Side-chain replacements in a minibinder against phosphoheptose isomerase

The target is phosphoheptose isomerase from Mycobacterium tuberculosis. The site combines a helical surface, where small nonpolar residues lie among charged ones, with neighboring strands and loops.

Target sequence: MCTARTAEEIFVETIAVKTRILNDRVLLEAARAIGDRLIAGYRAGARVFMCGNGGSAADAQHFAAELTGHLIFDRPPLGAEALHANSSHLTAVANDYDYDTVFARALEGSARPGDTLFAISTSGNSMSVLRAAKTARELGVTVVAMTGESGGQLAEFADFLINVPSRDTGRIQESHIVFIHAISEHVEHALFAPRQ

The binder has 72 residues and meets the site with two helices.

Starting sequence: GMSEDELKELYEREYIELFDRLVNAFVAAVEEGTPEAKAEYARVKHEETPVALRRIFALQQEAYRREDEREQ

Predicted starting complex, target first:
Amino acid sequence: MCTARTAEEIFVETIAVKTRILNDRVLLEAARAIGDRLIAGYRAGARVFMCGNGGSAADAQHFAAELTGHLIFDRPPLGAEALHANSSHLTAVANDYDYDTVFARALEGSARPGDTLFAISTSGNSMSVLRAAKTARELGVTVVAMTGESGGQLAEFADFLINVPSRDTGRIQESHIVFIHAISEHVEHALFAPRQ
Amino acid sequence: GMSEDELKELYEREYIELFDRLVNAFVAAVEEGTPEAKAEYARVKHEETPVALRRIFALQQEAYRREDEREQ
């Protein structure tokens, strides 16, 4: 029974997870509330940070690019930074201290009260992400946790929680990127949409 | 007591209310900027949210557990 799932089976699974999300009003409202929070933060001069490992690092980087670049409109950049992106920082801190501190240390060097951290971990238990979330709370930075169904330990540090109702890393990450796009679109539209 | 549907309605309402309170308190803190508005945001974020979120999260996890068991 060690058979790879077909593309059809994976599509059926992703549709089922997304259907659960549509039926769980709290996750959709969390995305709206997070968007509203980011809008208020940007108007007040705040920045947004994101961190994760593996596919969640790709999500963090993708999200940062949505904000610093653009999604819909030709507009000024919004302040955003994926905490893994400086590879010199990443390697030096991992080598000289440990990997568990790489995101927390980057956050401490850059973040201010009123900023937001997106802490992205499908298990909710990645130590480097947990350390960043703990540090964010100490700094007065808002924590948005993006996890799978269980929330893991990361849920304990969240101000806002998007816990995708799945235990499958692939299905969780697919859903995380949908939320990232939804939040990015909401924020960009609110700040820059042409009047009319 | 509660049915699965009643449990979902409860945690959905409580999450939404908590998140809106967080957003509204932050907005007040940055737009009004008074010591009182900043103190209220700090209270909501640091004192209220951890306690409320833990309780609401537990309700959500129980609803998920019942749903998973019913669908097996």

All structures here are predictions, and every effect on binding is computed from them rather than measured. Each mutant is made from and compared with the reference, the best design so far, which at first is the starting design.

1. Valine 23 to tyrosine and phenylalanine 26 to threonine, in binder helix 1. Val23 rests against target Ala33, Asp36 and Phe160, while Phe26 covers target Arg37, Ala40 and Gly41. The mutant is predicted to bind far more weakly and is dropped. The binder can no longer be placed reliably. Losing the ring over small target residues or crowding position 23 could each be responsible.

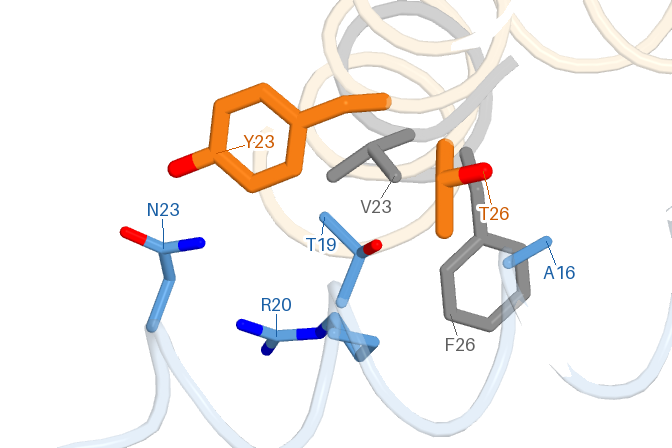
Valine 23 to tyrosine and phenylalanine 26 to threonine, with the old binder laid onto the new pose, old side chains gray, new ones orange, and target Ala16, Thr19, Arg20 and Asn23 blue. These views use one predicted model apiece and draw its polar contacts as dashes; only those that persist from model to model count as bonds in the text.

2. Lysine 8 to arginine, in helix 1. Lys8 has no steady contact with the target. The calculation disfavors the replacement, so lysine stays. The arginine only grazes target Asp24, and the contacts do not explain the loss.

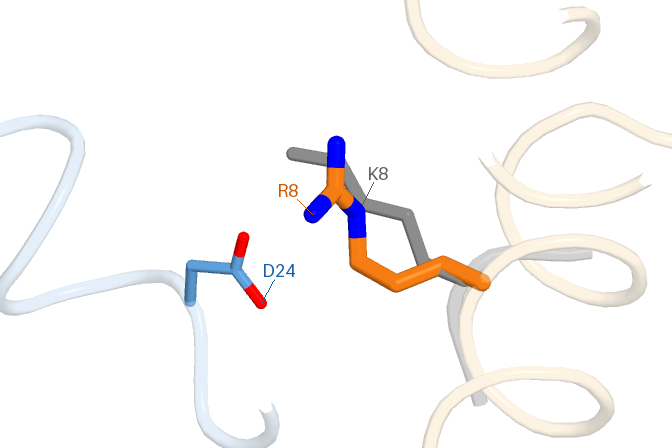
Lysine 8 to arginine, with target Asp24.

3. Tyrosine 15 to histidine and leucine 22 to glutamine, in helix 1. Tyr15 lies against target Val26, and Leu22 against target Asp159 and Phe160. This mutant is predicted to bind more tightly and becomes the reference. His15 still meets Val26, while Gln22 keeps the Phe160 contact and hydrogen bonds to the Asp159 backbone. That bond, impossible for a leucine side chain, is a plausible source of the gain, though neither replacement is tested alone.

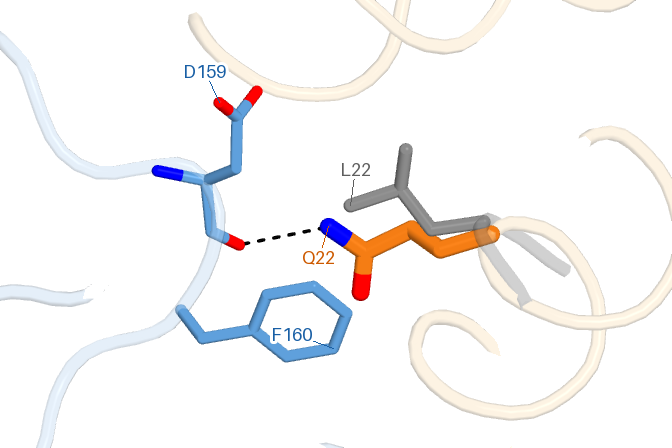
Leucine 22 to glutamine, with target Asp159 and Phe160.

4. Tyrosine 11 to asparagine and histidine 15 to methionine, in helix 1. Both old residues touch target Val26, and Tyr11 also hydrogen bonds to target Asp24. Predicted binding is about the same, and the reference stands. Met15 maintains the Val26 contact, but Asn11 finds no lasting partner. Either the tyrosine contributes little or the methionine offsets its loss.

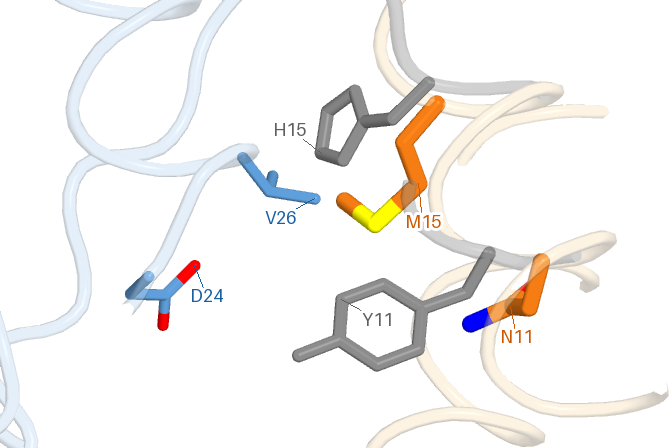
Tyrosine 11 to asparagine and histidine 15 to methionine, with target Asp24 and Val26.

5. Histidine 15 to leucine. His15 sits against target Val26. The replacement is computed to be slightly favorable and is carried forward. Leu15 touches the same valine, with small contact shifts elsewhere. An aliphatic side chain probably suits this nonpolar partner a little better than a polar ring does.

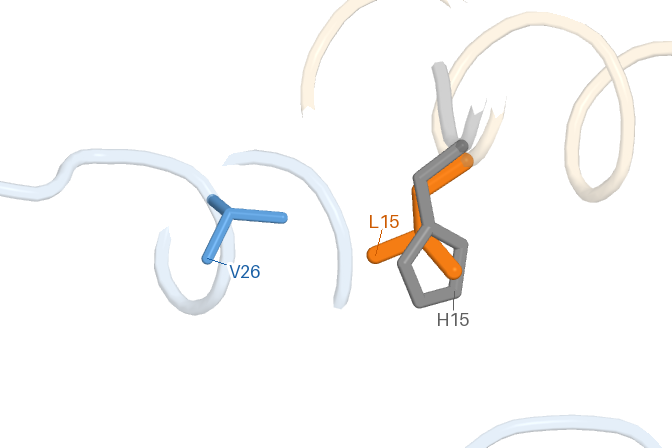
Histidine 15 to leucine, with target Val26.

6. Glutamate 12 to arginine, in helix 1. Glu12 only brushes target Asp24, Arg25 and Val26. The calculation is indifferent, and glutamate stays. Arg12 forms a salt bridge with Asp24, hydrogen bonds to its backbone and touches Val26. These contacts may merely repay the cost of desolvating and ordering a flexible side chain.

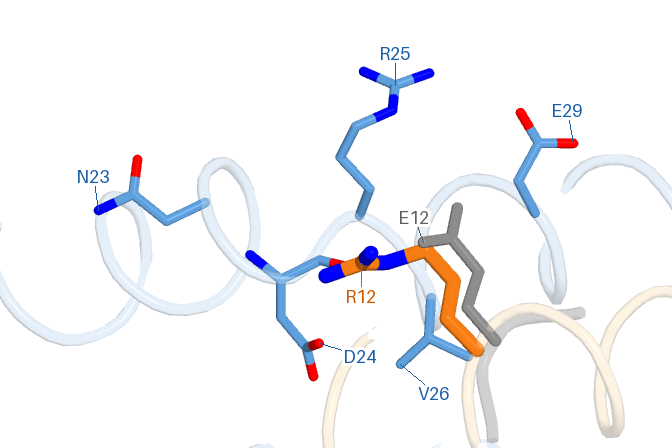
Glutamate 12 to arginine, with target Asn23, Asp24, Arg25, Val26 and Glu29.

7. Phenylalanine 57 to asparagine and tyrosine 64 to tryptophan, in helix 2. Phe57 contacts target Ser150, Ala155 and Leu161. Tyr64 hydrogen bonds to target Asp24 and lies against Glu149 and Pro165. The pair is predicted to be tolerated without gain and is not kept. Trp64 preserves the tyrosine's contacts and adds target Arg20 and Asn163, including a backbone hydrogen bond with Arg20, whereas Asn57 hardly reaches the target. A gain at one position may cancel a loss at the other.

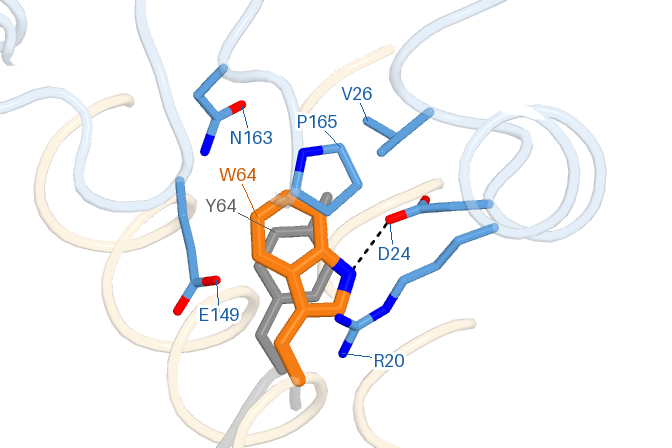
Tyrosine 64 to tryptophan, with target Arg20, Asp24, Glu149, Asn163 and Pro165.

8. Lysine 8 to arginine and glutamate 12 to arginine. Lys8 has no stable partner, and Glu12 skims target Asp24, Arg25 and Val26. Computed binding is essentially unchanged, so the reference is retained. Arg8 forms a salt bridge with target Asp24, and Arg12 with target Glu29. However, Arg12 approaches the like-charged Arg25 and binder Tyr64 loses its bond to Asp24, which may cancel any benefit.

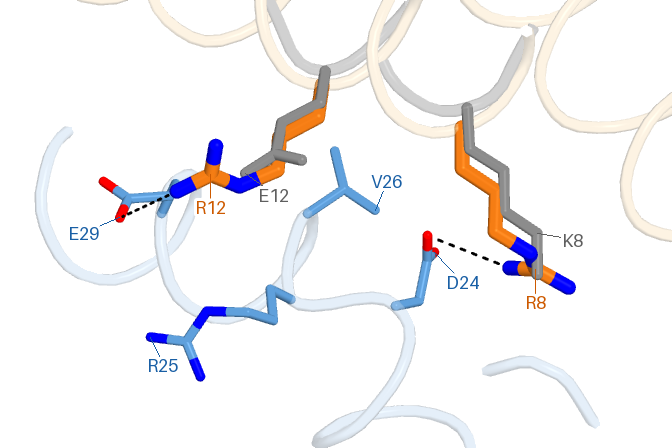
Lysine 8 to arginine and glutamate 12 to arginine, with target Asp24, Arg25, Val26 and Glu29.

9. Lysine 45 to tryptophan and aspartate 68 to arginine, in helix 2. Lys45 forms a salt bridge with target Asp159, hydrogen bonds to the Val141 backbone and touches Gly140; it also has a backbone hydrogen bond with the like-charged target Arg137. Asp68 pairs with target Arg20, close to Glu149. The replacements are predicted to destabilize the complex greatly and are discarded. Trp45 hydrogen bonds to Asp159 but loses the salt bridge and the Val141 bond. Arg68 pairs with Glu149 but sits near target Arg20 and Arg167. Lost charge pairing and new repulsion may both contribute.

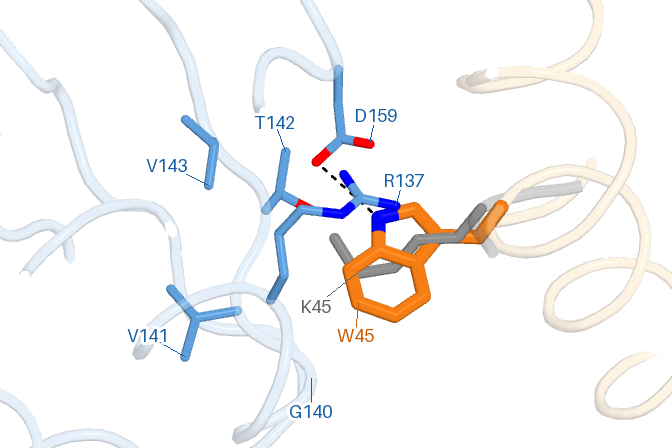
Lysine 45 to tryptophan, with target Arg137, Gly140, Val141 and Asp159.

10. Phenylalanine 26 to glutamine and tyrosine 64 to histidine, one in each helix. Phe26 covers target Arg37, Ala40, Gly41 and Gly114, while Tyr64 meets target Asp24, Glu149 and Pro165. The mutant is strongly disfavored by the calculation and is set aside. No dependable binding arrangement emerges. As in mutant 1, Phe26 is gone, which suggests that its ring is an anchor, although a second replacement accompanies it both times.

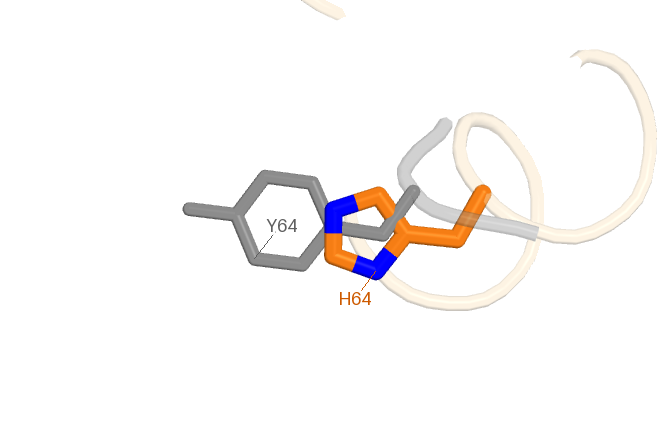
Tyrosine 64 to histidine, with the old binder laid onto the new pose and no target residue near enough to draw.

11. Lysine 45 to glutamine and threonine 49 to histidine, in helix 2. Lys45 links target Asp159 and the Val141 backbone, and Thr49 leans on Asp159. The prediction is that this mutant probably binds more weakly, so it is not adopted. Gln45 retains only the backbone hydrogen bond with target Arg137. His49 bonds to the backbone of target Ala158 and Asp159, which may not make up for the lysine's lost interactions.

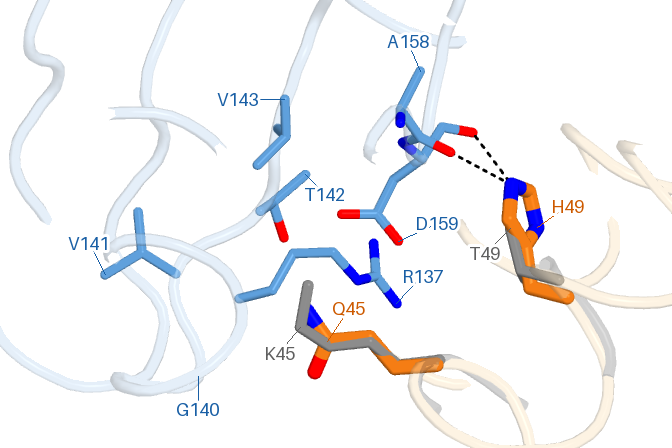
Lysine 45 to glutamine and threonine 49 to histidine, with target Arg137, Val141, Ala158 and Asp159.

12. Phenylalanine 57 to arginine and tyrosine 64 to tryptophan. Phe57 rests on target Ser150, Ala155 and Leu161, and Tyr64 contacts target Asp24, Glu149 and Pro165. The pair is predicted to be slightly advantageous, and both enter the reference. Arg57 stays against Ala155 and Leu161, hydrogen bonds to the Ser150 backbone and forms a salt bridge with target Glu156. Trp64 again adds target Arg20 and Asn163. Mutant 7 differs only at position 57, so arginine outperforms asparagine here, probably because it is long enough to combine nonpolar contact with charge pairing. The tryptophan's own share remains unknown.

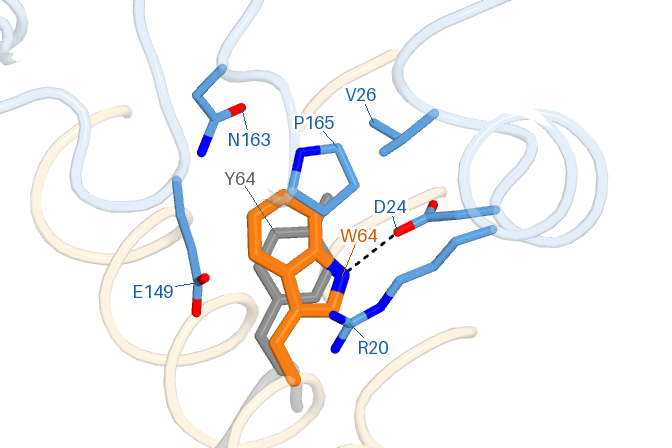
Tyrosine 64 to tryptophan, with target Arg20, Asp24, Glu149, Asn163 and Pro165.

13. Glutamate 12 to arginine and leucine 15 to histidine. Glu12 lightly touches target Asp24, Arg25 and Val26, and Leu15 lies against Val26. The combination is computed to be neutral and is not kept. Both new residues contact Val26, and His15 also reaches target Ala30. The earlier preference for leucine is evidently small or dependent on its neighbors.

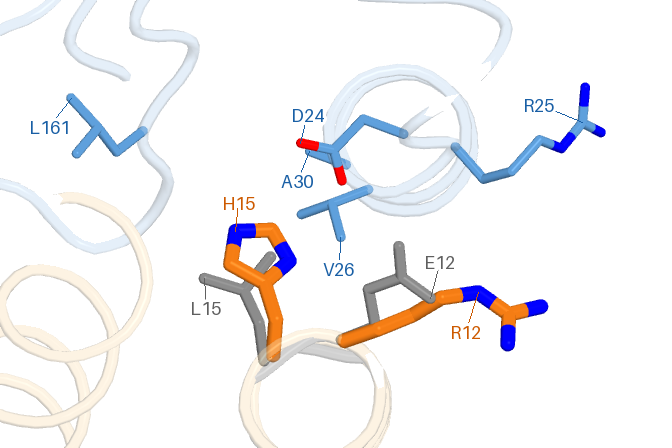
Glutamate 12 to arginine and leucine 15 to histidine, with target Asp24, Arg25, Val26 and Ala30.

14. Glutamate 12 to arginine and threonine 49 to valine. Glu12 has only glancing contact with target Asp24 through Val26, while Thr49 touches target Asp159. Predicted binding holds level, and the reference stays. Arg12 forms a salt bridge with Asp24 and bonds to the backbone of target Asn23 and Asp24, again without net benefit. Val49 keeps the Asp159 contact, suggesting that threonine's hydroxyl is dispensable.

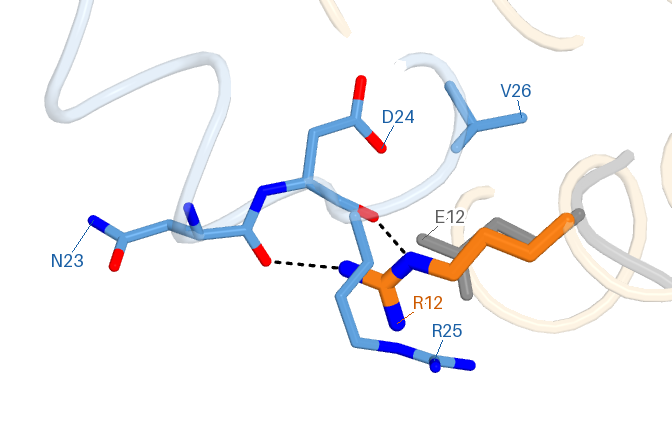
Glutamate 12 to arginine, with target Asn23, Asp24, Arg25 and Val26.

15. Arginine 57 to tyrosine and aspartate 68 to glutamate. Arg57 engages target Ser150, Ala155, Glu156 and Leu161, and Asp68 pairs with target Arg20. The replacements are predicted to be tolerated but no better, and neither is retained. Tyr57 lies against target Ser150, Leu161 and Asn163 and hydrogen bonds to the backbone from Glu149 to Gly151. Glu68 pairs with target Arg167 instead of Arg20. Both positions seem to trade their contacts for comparable ones.

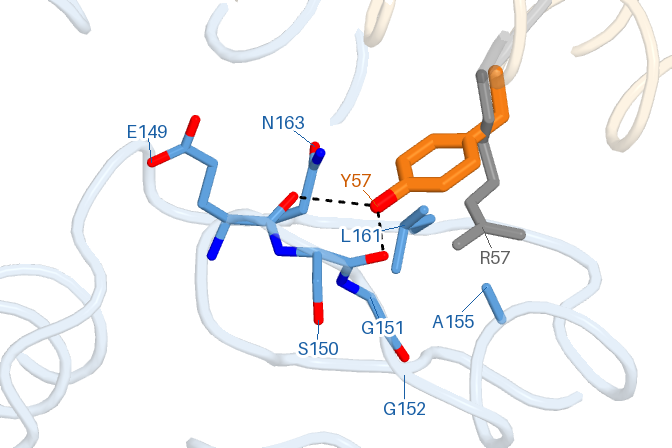
Arginine 57 to tyrosine, with target Glu149, Ser150, Gly151, Leu161 and Asn163.

16. Phenylalanine 19 to methionine in helix 1 and lysine 45 to phenylalanine in helix 2. Phe19 sits against target Ala30, Ala33 and Phe160, while Lys45 bonds to target Asp159 and the Val141 backbone. The pair is predicted to be damaging and is dropped. Met19 keeps the old contacts and adds target Glu29. Phe45 lies along target Arg137, Gly140, Val141 and Asp159 but lacks the salt bridge and the Val141 bond. That loss is the likelier cause, though it is not isolated.

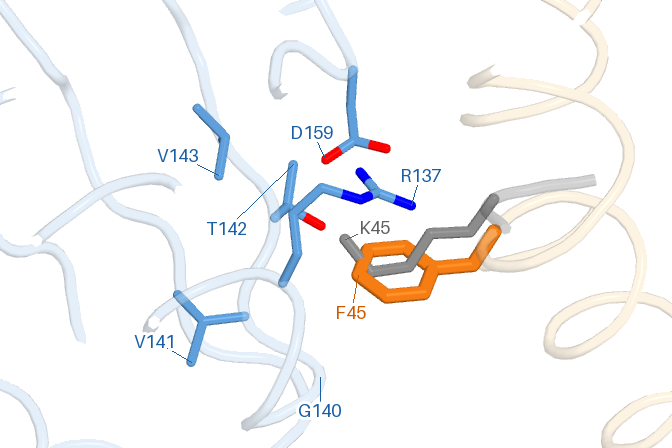
Lysine 45 to phenylalanine, with target Arg137, Gly140, Val141 and Asp159.

The best design overall is mutant 12, which is predicted to bind far more tightly than the starting design, with a confidently modelled interface. Its net replacements are tyrosine 15 to leucine, leucine 22 to glutamine, phenylalanine 57 to arginine and tyrosine 64 to tryptophan.

Final sequence: GMSEDELKELYERELIELFDRQVNAFVAAVEEGTPEAKAEYARVKHEETPVALRRIRALQQEAWRREDEREQ

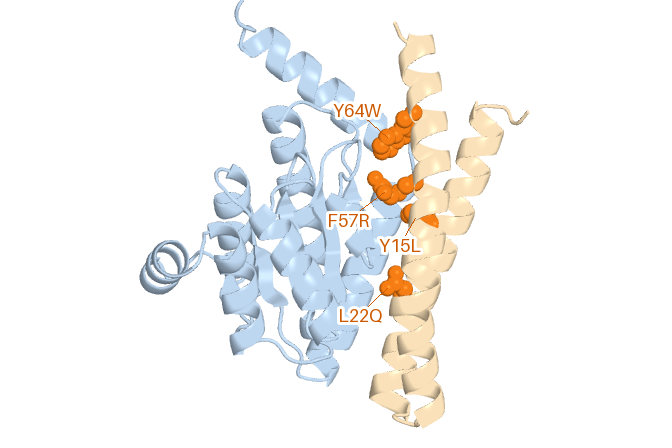
The whole final complex, with the target pale blue, the binder pale orange and side chains that differ from the start as orange spheres.

On binder helix 1, the predictions favor a largely nonpolar face: leucine, narrowly, at 15 against target Val26, Phe19 against target Ala30, Ala33 and Phe160, and an aromatic ring at 26 over target Ala40 and Gly41. Position 22 appears to suit a hydrogen bond donor, such as glutamine, that reaches the backbone of target Asp159.

On helix 2, they favor lysine at 45 for target Asp159 and the Val141 backbone. Position 57 suits a large side chain that both touches target Leu161 and bonds to the nearby loop, such as arginine or tyrosine. The favored designs also have a large hydrogen-bonding aromatic at 64, by target Asp24 and Pro165, and an acid at 68, near target Arg20 and Arg167.

Extra salt bridges from binder positions 8 and 12 bring no predicted gain. The changes to avoid are a polar residue in place of Phe26 and an uncharged one in place of Lys45, although both warnings rest on paired replacements.